# A nanobody against a putative addiction module antidote protein

The target is a putative addiction module antidote protein from Cyanobacteriota.

Target sequence: MKLKDMQETLEHELQDPEYAAMYLNDALHDGSPEEFLLALKNIIRATQGMSQVASQTELGRESLYKAFSESGNPHFLTVHKVISALGFQFAIAPASEGEPPA

Starting nanobody, numbered sequentially along the chain: EVQLQESGGGLVQAGGSLRLSCAASGSTFRVGPVGWYRQAPGKQREVVAVILPYGRTNYVDSVKGRFTISRDNAKNTVYLQMNSLKPEDTAVYYCNVNTGVGSPDGEWGKGTLVTVSS

Every structure and binding effect described here is a computer prediction, not a measurement.

## CDR3 and the surface around target Met6

Is p.Val97Ala/p.Gly100Ser a predicted downgrade from the starting design, our reference? In CDR3, Val97 has no steady contact, while Gly100 hydrogen-bonds through its backbone to target Arg45.

Result: No, essentially a lateral move. Ala97 makes no steady contact either, and Ser100 only grazes Arg45, so that bond seems dispensable.

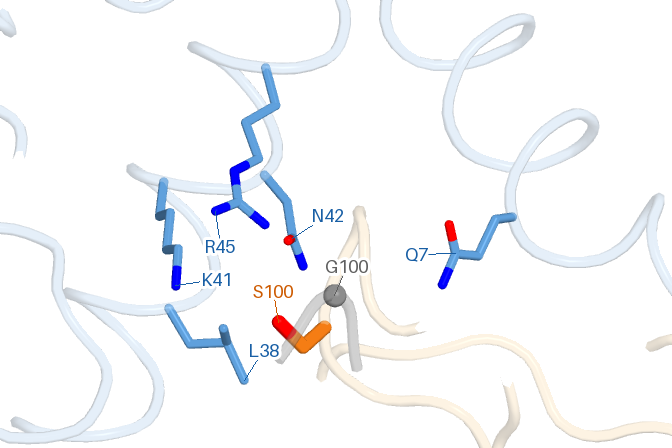
Close-up of p.Gly100Ser near target Asn42 and Arg45, with the old side chain gray, the new one orange and target residues blue. In every panel, a dashed line is a polar contact in that particular model; the discussion ignores those that don't recur across predictions.

Imagine p.Pro33Leu/p.Tyr59Glu. Pro33 in CDR1 rests on target Met6 and Leu10, and Tyr59 in CDR2 has no steady partner. How would predicted affinity compare?

Result: Roughly unchanged. Leu33 covers the same residues, probably because one nonpolar side chain can stand in for another here. Glu59 finds no partner.

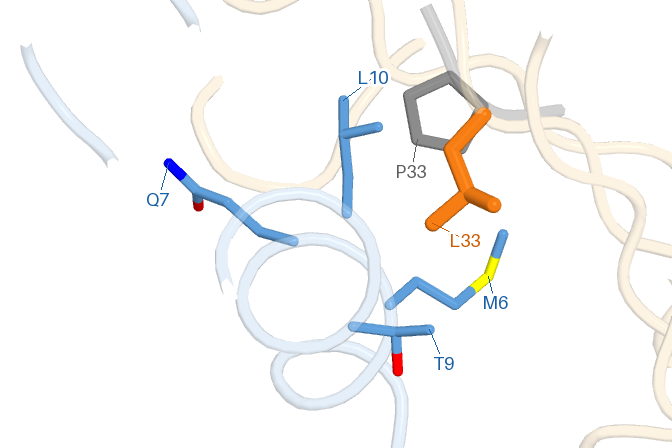
p.Pro33Leu beside target Met6 and Leu10.

## CDR1 and the acidic patch

Is p.Arg30Tyr/p.Leu52Phe predicted to bind less well? Binder Arg30 forms salt bridges with target Asp26 and Glu35 and hydrogen-bonds to the backbone of target Asp30. Leu52 in CDR2 lies against target Thr9.

Result: Yes, less well. No reliable pose emerges. Tyrosine lacks the charge that suits this acidic patch, but the bulkier Phe52 could also be responsible.

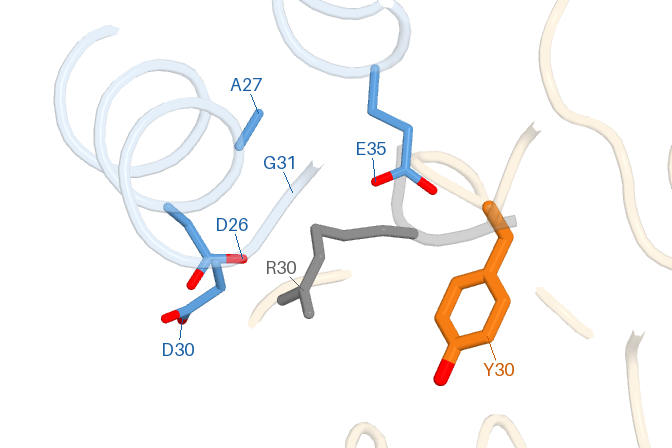
p.Arg30Tyr with target Asp26, Asp30 and Glu35.

Does p.Ser27Asp/p.Arg30Met/p.Asn58Arg/p.Thr99Glu hurt or help predicted binding? Besides Arg30, it replaces Ser27, which grazes target Glu34 and Glu35, Asn58, which grazes target Met1, and Thr99, whose backbone bonds to target Asn42.

Result: It hurts. Again the binder cannot be placed with confidence. Losing arginine while adding acids may be unfavorable against an acidic surface, though no substitution is isolated.

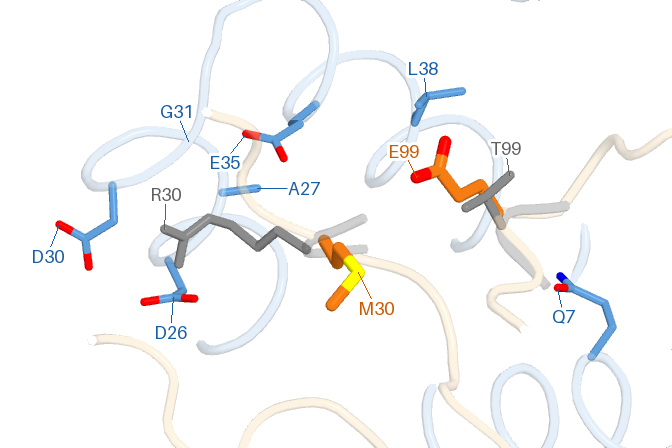
p.Arg30Met and p.Thr99Glu with target Gln7, Asp26, Glu35 and Leu38.

Should p.Arg30His/p.Pro33Phe/p.Val50Phe/p.Arg56Met count as a predicted downgrade? Arg30 faces the acidic patch, Pro33 and Val50 touch target Met6, and Arg56 forms a salt bridge with target Glu13.

Result: No, about level, so the starting design remains the reference. His30 hydrogen-bonds to target Asp26, both phenylalanines spread over the surface around Met6, and Met56 still touches Glu13. Histidine may partly replace arginine, or the added packing may offset the lost salt bridges.

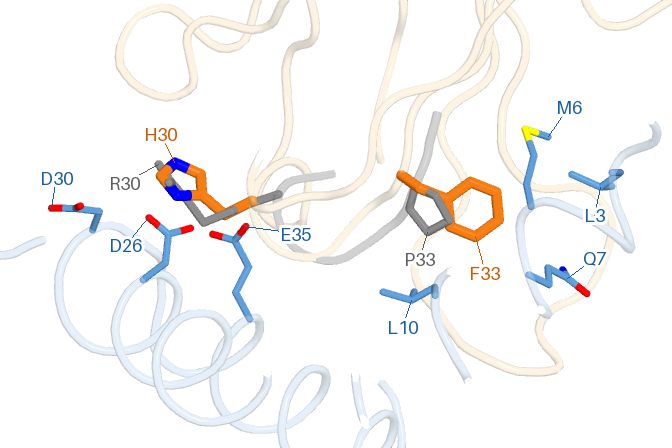
p.Arg30His and p.Pro33Phe with target Met6, Leu10, Asp26 and Glu35.

## Across the three loops

Suppose we make p.Thr28Phe/p.Tyr54Phe/p.Asn58Leu/p.Gly102Asp. Thr28 touches target Leu38, and Tyr54 lies on target Tyr19, Met22 and Asp26. Asn58 grazes target Met1, and Gly102 has no steady contact. What happens to predicted affinity?

Result: It rises, and this mutant becomes the reference. On the target, Phe28 covers Glu34, Glu35, Leu38 and Glu70, Phe54 adds Tyr23, and Leu58 packs against Met1, Leu3 and Thr9. Asp102 pairs with target Lys41, despite the like charge of Glu70 nearby. Broader packing and the salt bridge plausibly help, but the credit cannot be divided.

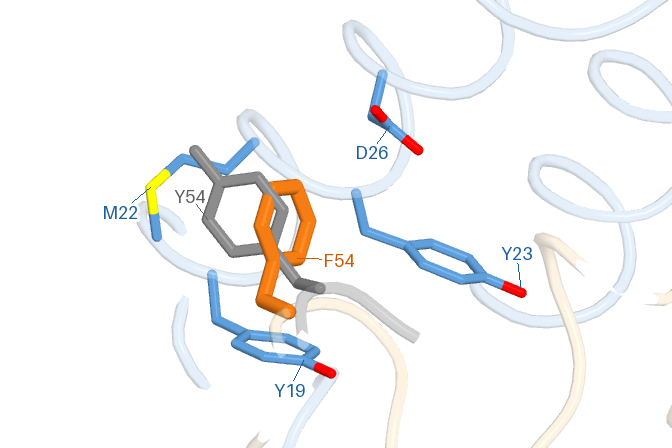
p.Tyr54Phe against target Tyr19, Met22, Tyr23 and Asp26.

Is p.Phe28His/p.Leu58Tyr expected to bind less well? It replaces the side chains that now pack around target Leu38 and Leu3, respectively.

Result: No, just as well. His28 keeps only target Leu38, and Tyr58 keeps target Met1 and Thr9. The contacts given up appear not to be essential.

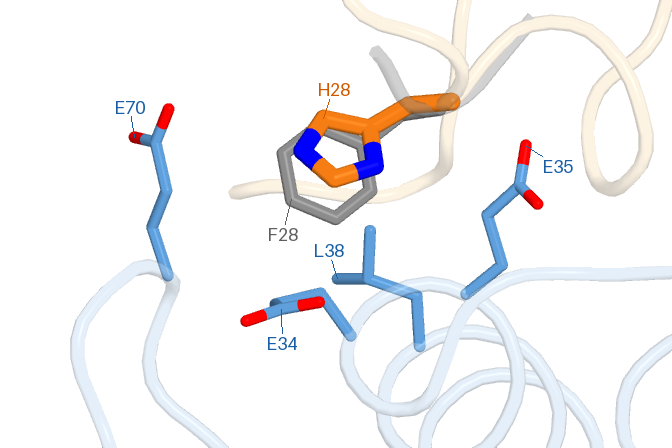
p.Phe28His near target Glu34, Glu35, Leu38 and Glu70.

Would p.Pro33Leu/p.Val34Ile/p.Leu58Tyr/p.Val101Ile hurt or help in the prediction? Pro33 sits on target Met6 and Leu10, Val34 grazes Met6, Leu58 covers target Met1, Leu3 and Thr9, and Val101 meets target Leu38 and Lys41.

Result: Neither. Leu33 preserves its packing, Ile34 has no steady contact, Tyr58 retains Thr9, and Ile101 only brushes target Asn42 and Arg45. Extra bulk seems to buy nothing here.

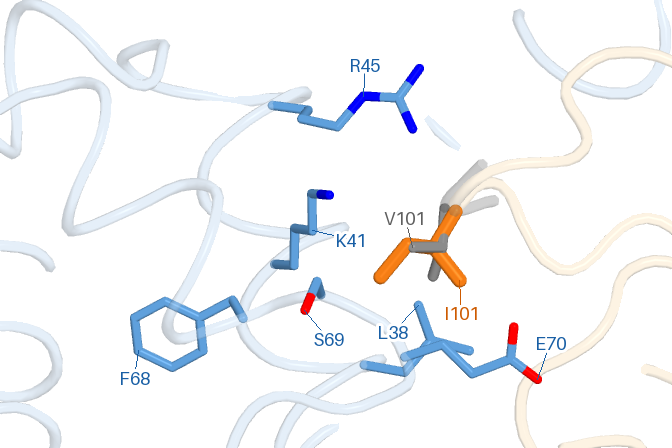
p.Val101Ile near target Leu38, Lys41 and Arg45.

Is p.Gly32Ser/p.Asn98Arg a computed step down? Gly32 in CDR1 has no steady partner, and Asn98 in CDR3 lightly touches target Met6 and Gln7.

Result: No, an upgrade, and the new reference. Arg98 packs against Gln7, and binder Arg30 regains a backbone bond to target Glu35. Arginine's reach may help, or Ser32, still without a contact, may steady its loop.

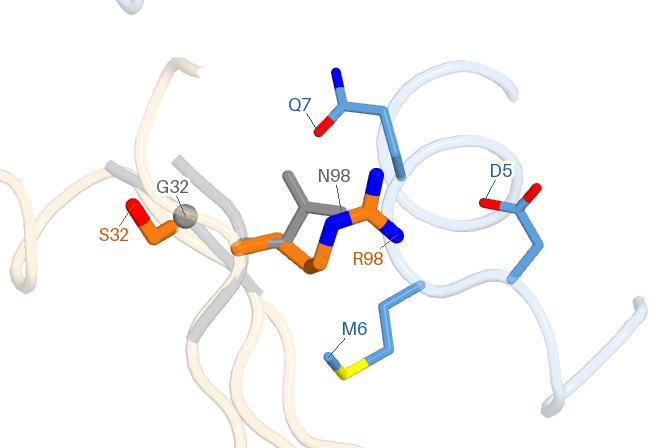
p.Asn98Arg and p.Gly32Ser with target Asp5, Met6 and Gln7.

## CDR1 and its neighbors on the target helices

Picture p.Phe28Asn/p.Val31Phe. Phe28 lies on target Glu34, Glu35 and Leu38. Val31 nestles among target Tyr23, Glu35 and Leu38, with a backbone bond to Tyr23. How would modelled affinity compare?

Result: Much lower. Asn28 hardly reaches Glu35. Phe31 keeps the backbone bond but now presses on target Asp26, Ala27 and Gly31, while binder Arg30 loses contacts. The ring may be too large for valine's niche, with lost packing at 28 adding to the cost.

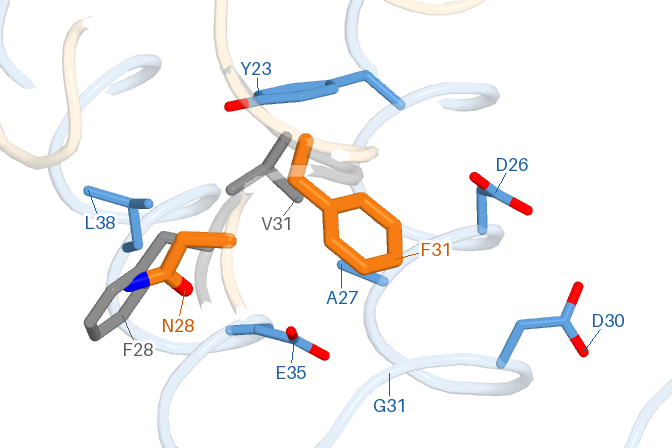
p.Val31Phe and p.Phe28Asn with target Tyr23, Asp26, Glu35 and Leu38.

Is p.Phe28Ile/p.Pro33Phe/p.Pro53Ile/p.Tyr59Arg predicted to bind more weakly? Phe28 covers target Leu38, Pro33 covers target Met6 and Leu10, and Tyr59 has no steady contact. Pro53 in CDR2 fits against target Leu10 and Tyr23, its backbone bonded to target Tyr19.

Result: Yes, far more weakly, with no trustworthy pose. Phe33 was tolerated in an earlier combination, so suspicion falls more on the others, particularly the loss of the closely fitted Pro53.

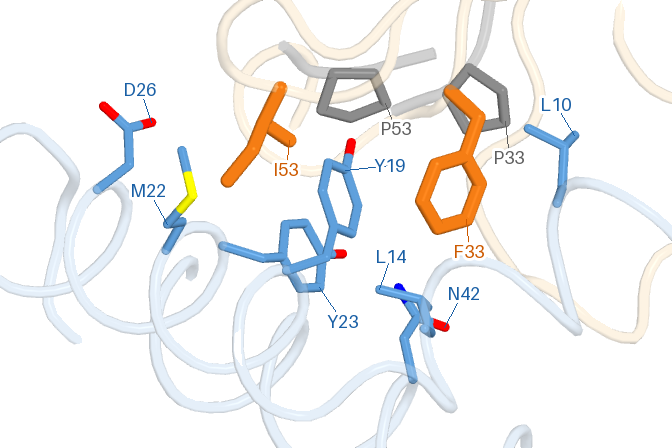
p.Pro33Phe and p.Pro53Ile with target Leu10, Tyr19 and Tyr23.

Does p.Phe28His/p.Pro33Met help or harm computed binding? Phe28 again starts on target Glu34, Glu35 and Leu38, and Pro33 on target Met6 and Leu10.

Result: Neither, although the pose shifts. His28 holds Glu35 and Leu38, Met33 touches target Gln7 and Leu10, and binder Arg98 pairs with target Glu11. These gains may balance contacts lost by binder Arg30 and Val31.

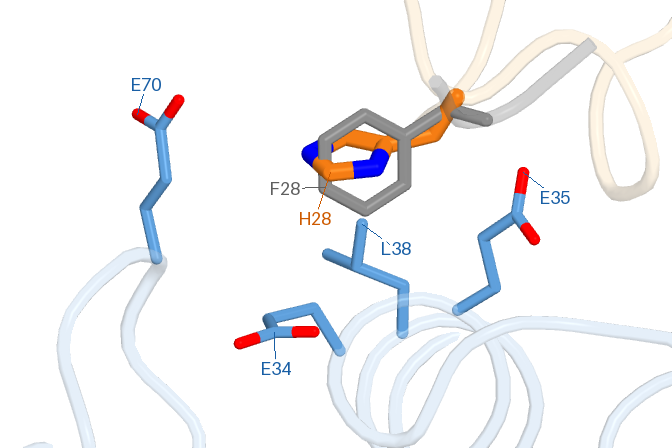
p.Phe28His with target Glu34, Glu35, Leu38 and Glu70.

## CDR2 around target Tyr19 and Tyr23

Would p.Phe54Leu/p.Thr99Val be a predicted downgrade? Phe54 lies across target Tyr19, Met22, Tyr23 and Asp26, while Thr99 now just brushes target Leu38.

Result: No, an upgrade, and we carry both substitutions forward. Leu54 and Val99 touch the same residues as their predecessors, so the contacts do not explain the gain. Position 54 apparently needs no aromatic ring.

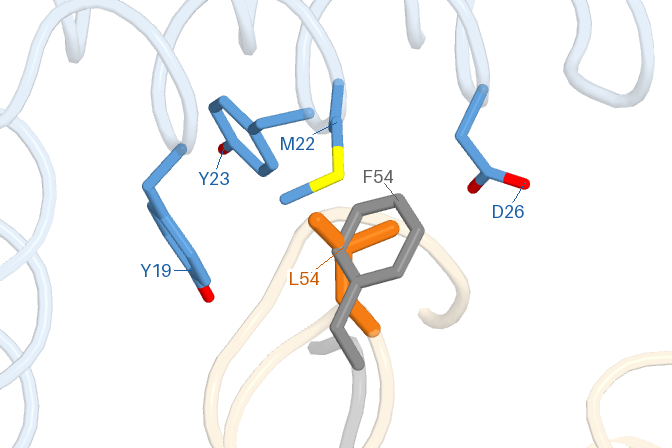
p.Phe54Leu against target Tyr19, Met22, Tyr23 and Asp26.

Now imagine p.Ser27Tyr/p.Pro53Tyr. Ser27 skims target Glu35, and Pro53 sits against target Leu10 and Tyr23 with its backbone bond to Tyr19. Where does predicted affinity go?

Result: Far below the reference. Tyr27 reaches target Glu70. Tyr53 extends to target Leu14 and Asn42 and bonds to target Glu13 instead of Tyr19, while binder Pro33 and Tyr37 lose target Met6. The large ring may lever the binder off that surface.

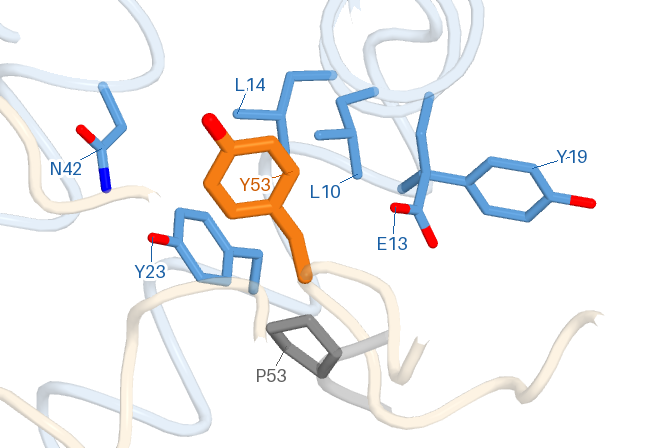
p.Pro53Tyr among target Leu10, Glu13, Leu14, Tyr19, Tyr23 and Asn42.

Is p.Ser27Ile/p.Pro53Ser expected to bind less well? It replaces the same pair, Ser27 near target Glu35 and Pro53 between target Leu10 and Tyr23.

Result: Yes, less well. Ile27 has no steady contact, and Ser53 keeps Tyr23 but loses Leu10 and the Tyr19 bond. Small and large replacements alike accompany losses, suggesting that proline's shape and rigidity matter, though it is never changed alone.

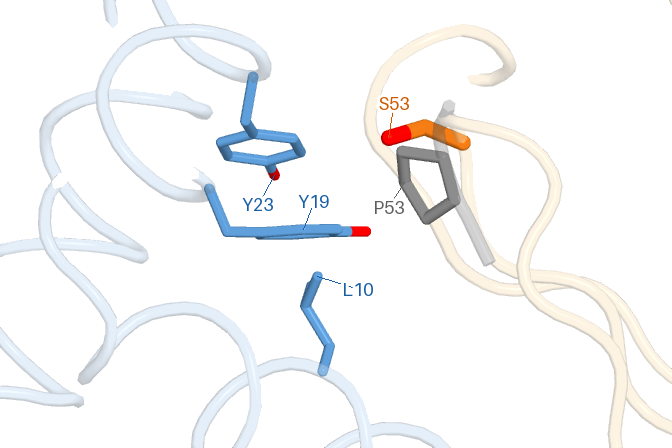
p.Pro53Ser with target Leu10, Tyr19 and Tyr23.

## CDR3 between target Gln7 and Arg45

Does p.Ser27Lys/p.Val101Pro hurt or help modelled binding? Ser27 skims target Glu35, and Val101 now rests on target Arg45.

Result: It helps, giving a new reference. Pro101 packs against target Gln7, Lys41 and Arg45 and may stiffen CDR3. Lys27 has no steady partner, though its charge could suit the acidic surroundings.

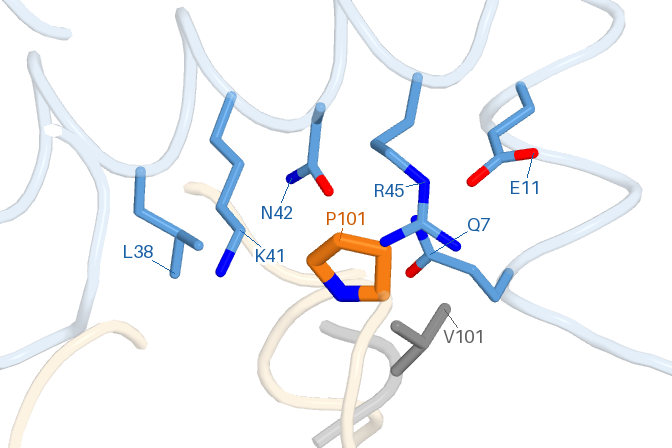
p.Val101Pro among target Gln7, Lys41 and Arg45.

Is p.Arg56Pro/p.Arg98His a downgrade in the prediction? Arg56 forms a salt bridge with target Glu13. Arg98 now forms one with target Asp5 and lies along target Met6 and Gln7.

Result: No, a lateral move, and the reference stands. Both salt bridges vanish, yet Pro56 still touches Glu13, and His98 touches Met6 and Gln7. Packing may matter more than charge at these positions.

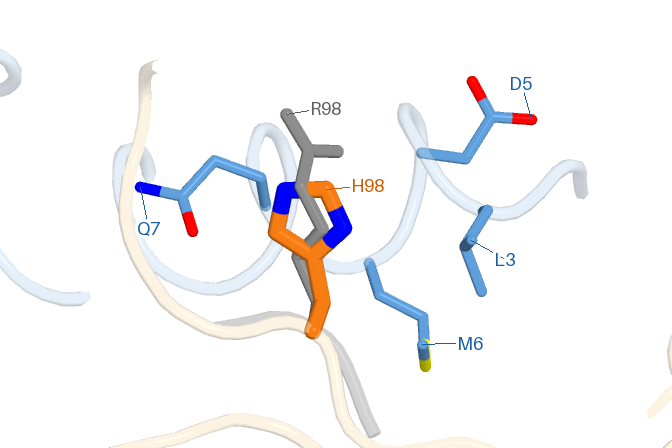
p.Arg98His beside target Asp5, Met6 and Gln7.

## What this target asks of a binder

The best design carries p.Ser27Lys/p.Thr28Phe/p.Gly32Ser/p.Tyr54Leu/p.Asn58Leu/p.Asn98Arg/p.Thr99Val/p.Val101Pro/p.Gly102Asp. It is predicted to bind far better than the starting nanobody, with a confidently modelled interface.

Final sequence: EVQLQESGGGLVQAGGSLRLSCAASGKFFRVSPVGWYRQAPGKQREVVAVILPLGRTLYVDSVKGRFTISRDNAKNTVYLQMNSLKPEDTAVYYCNVRVGPDSPDGEWGKGTLVTVSS

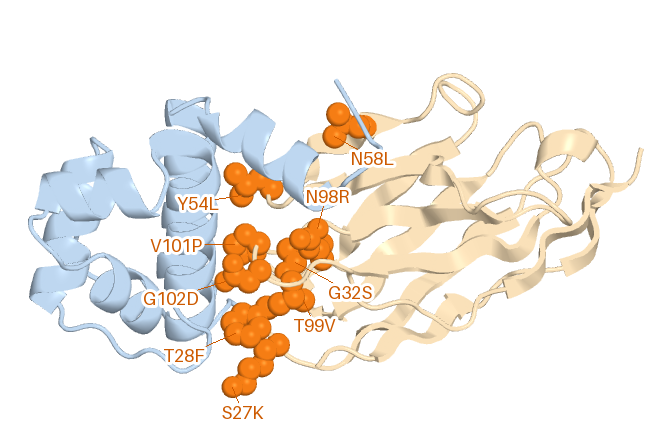
The final complex, with the target pale blue, the binder pale orange and side chains that differ from the start as orange spheres.

The predictions favor nonpolar cover for target Met1, Leu3, Met6 and Leu10, supplied by binder Pro33, Tyr37, Val47, Val50, Leu52 and Leu58, with some latitude at 33 and 58. Around target Tyr19 and Tyr23 they favor compact Val31 and Pro53, with Leu54 alongside. Over target Leu38, phenylalanine or histidine serves at binder position 28.

At the charged patches, they favor binder Arg30 facing target Asp26 and Asp30, and binder Pro101 and Asp102 against target Lys41 and Arg45. The salt bridges of binder Arg56 and Arg98 appear optional.

Since every mutant combines substitutions, the cautions are inferences: avoid replacing Pro53, putting a large ring at 31, using asparagine or isoleucine at 28, or trading Arg30 for tyrosine or methionine.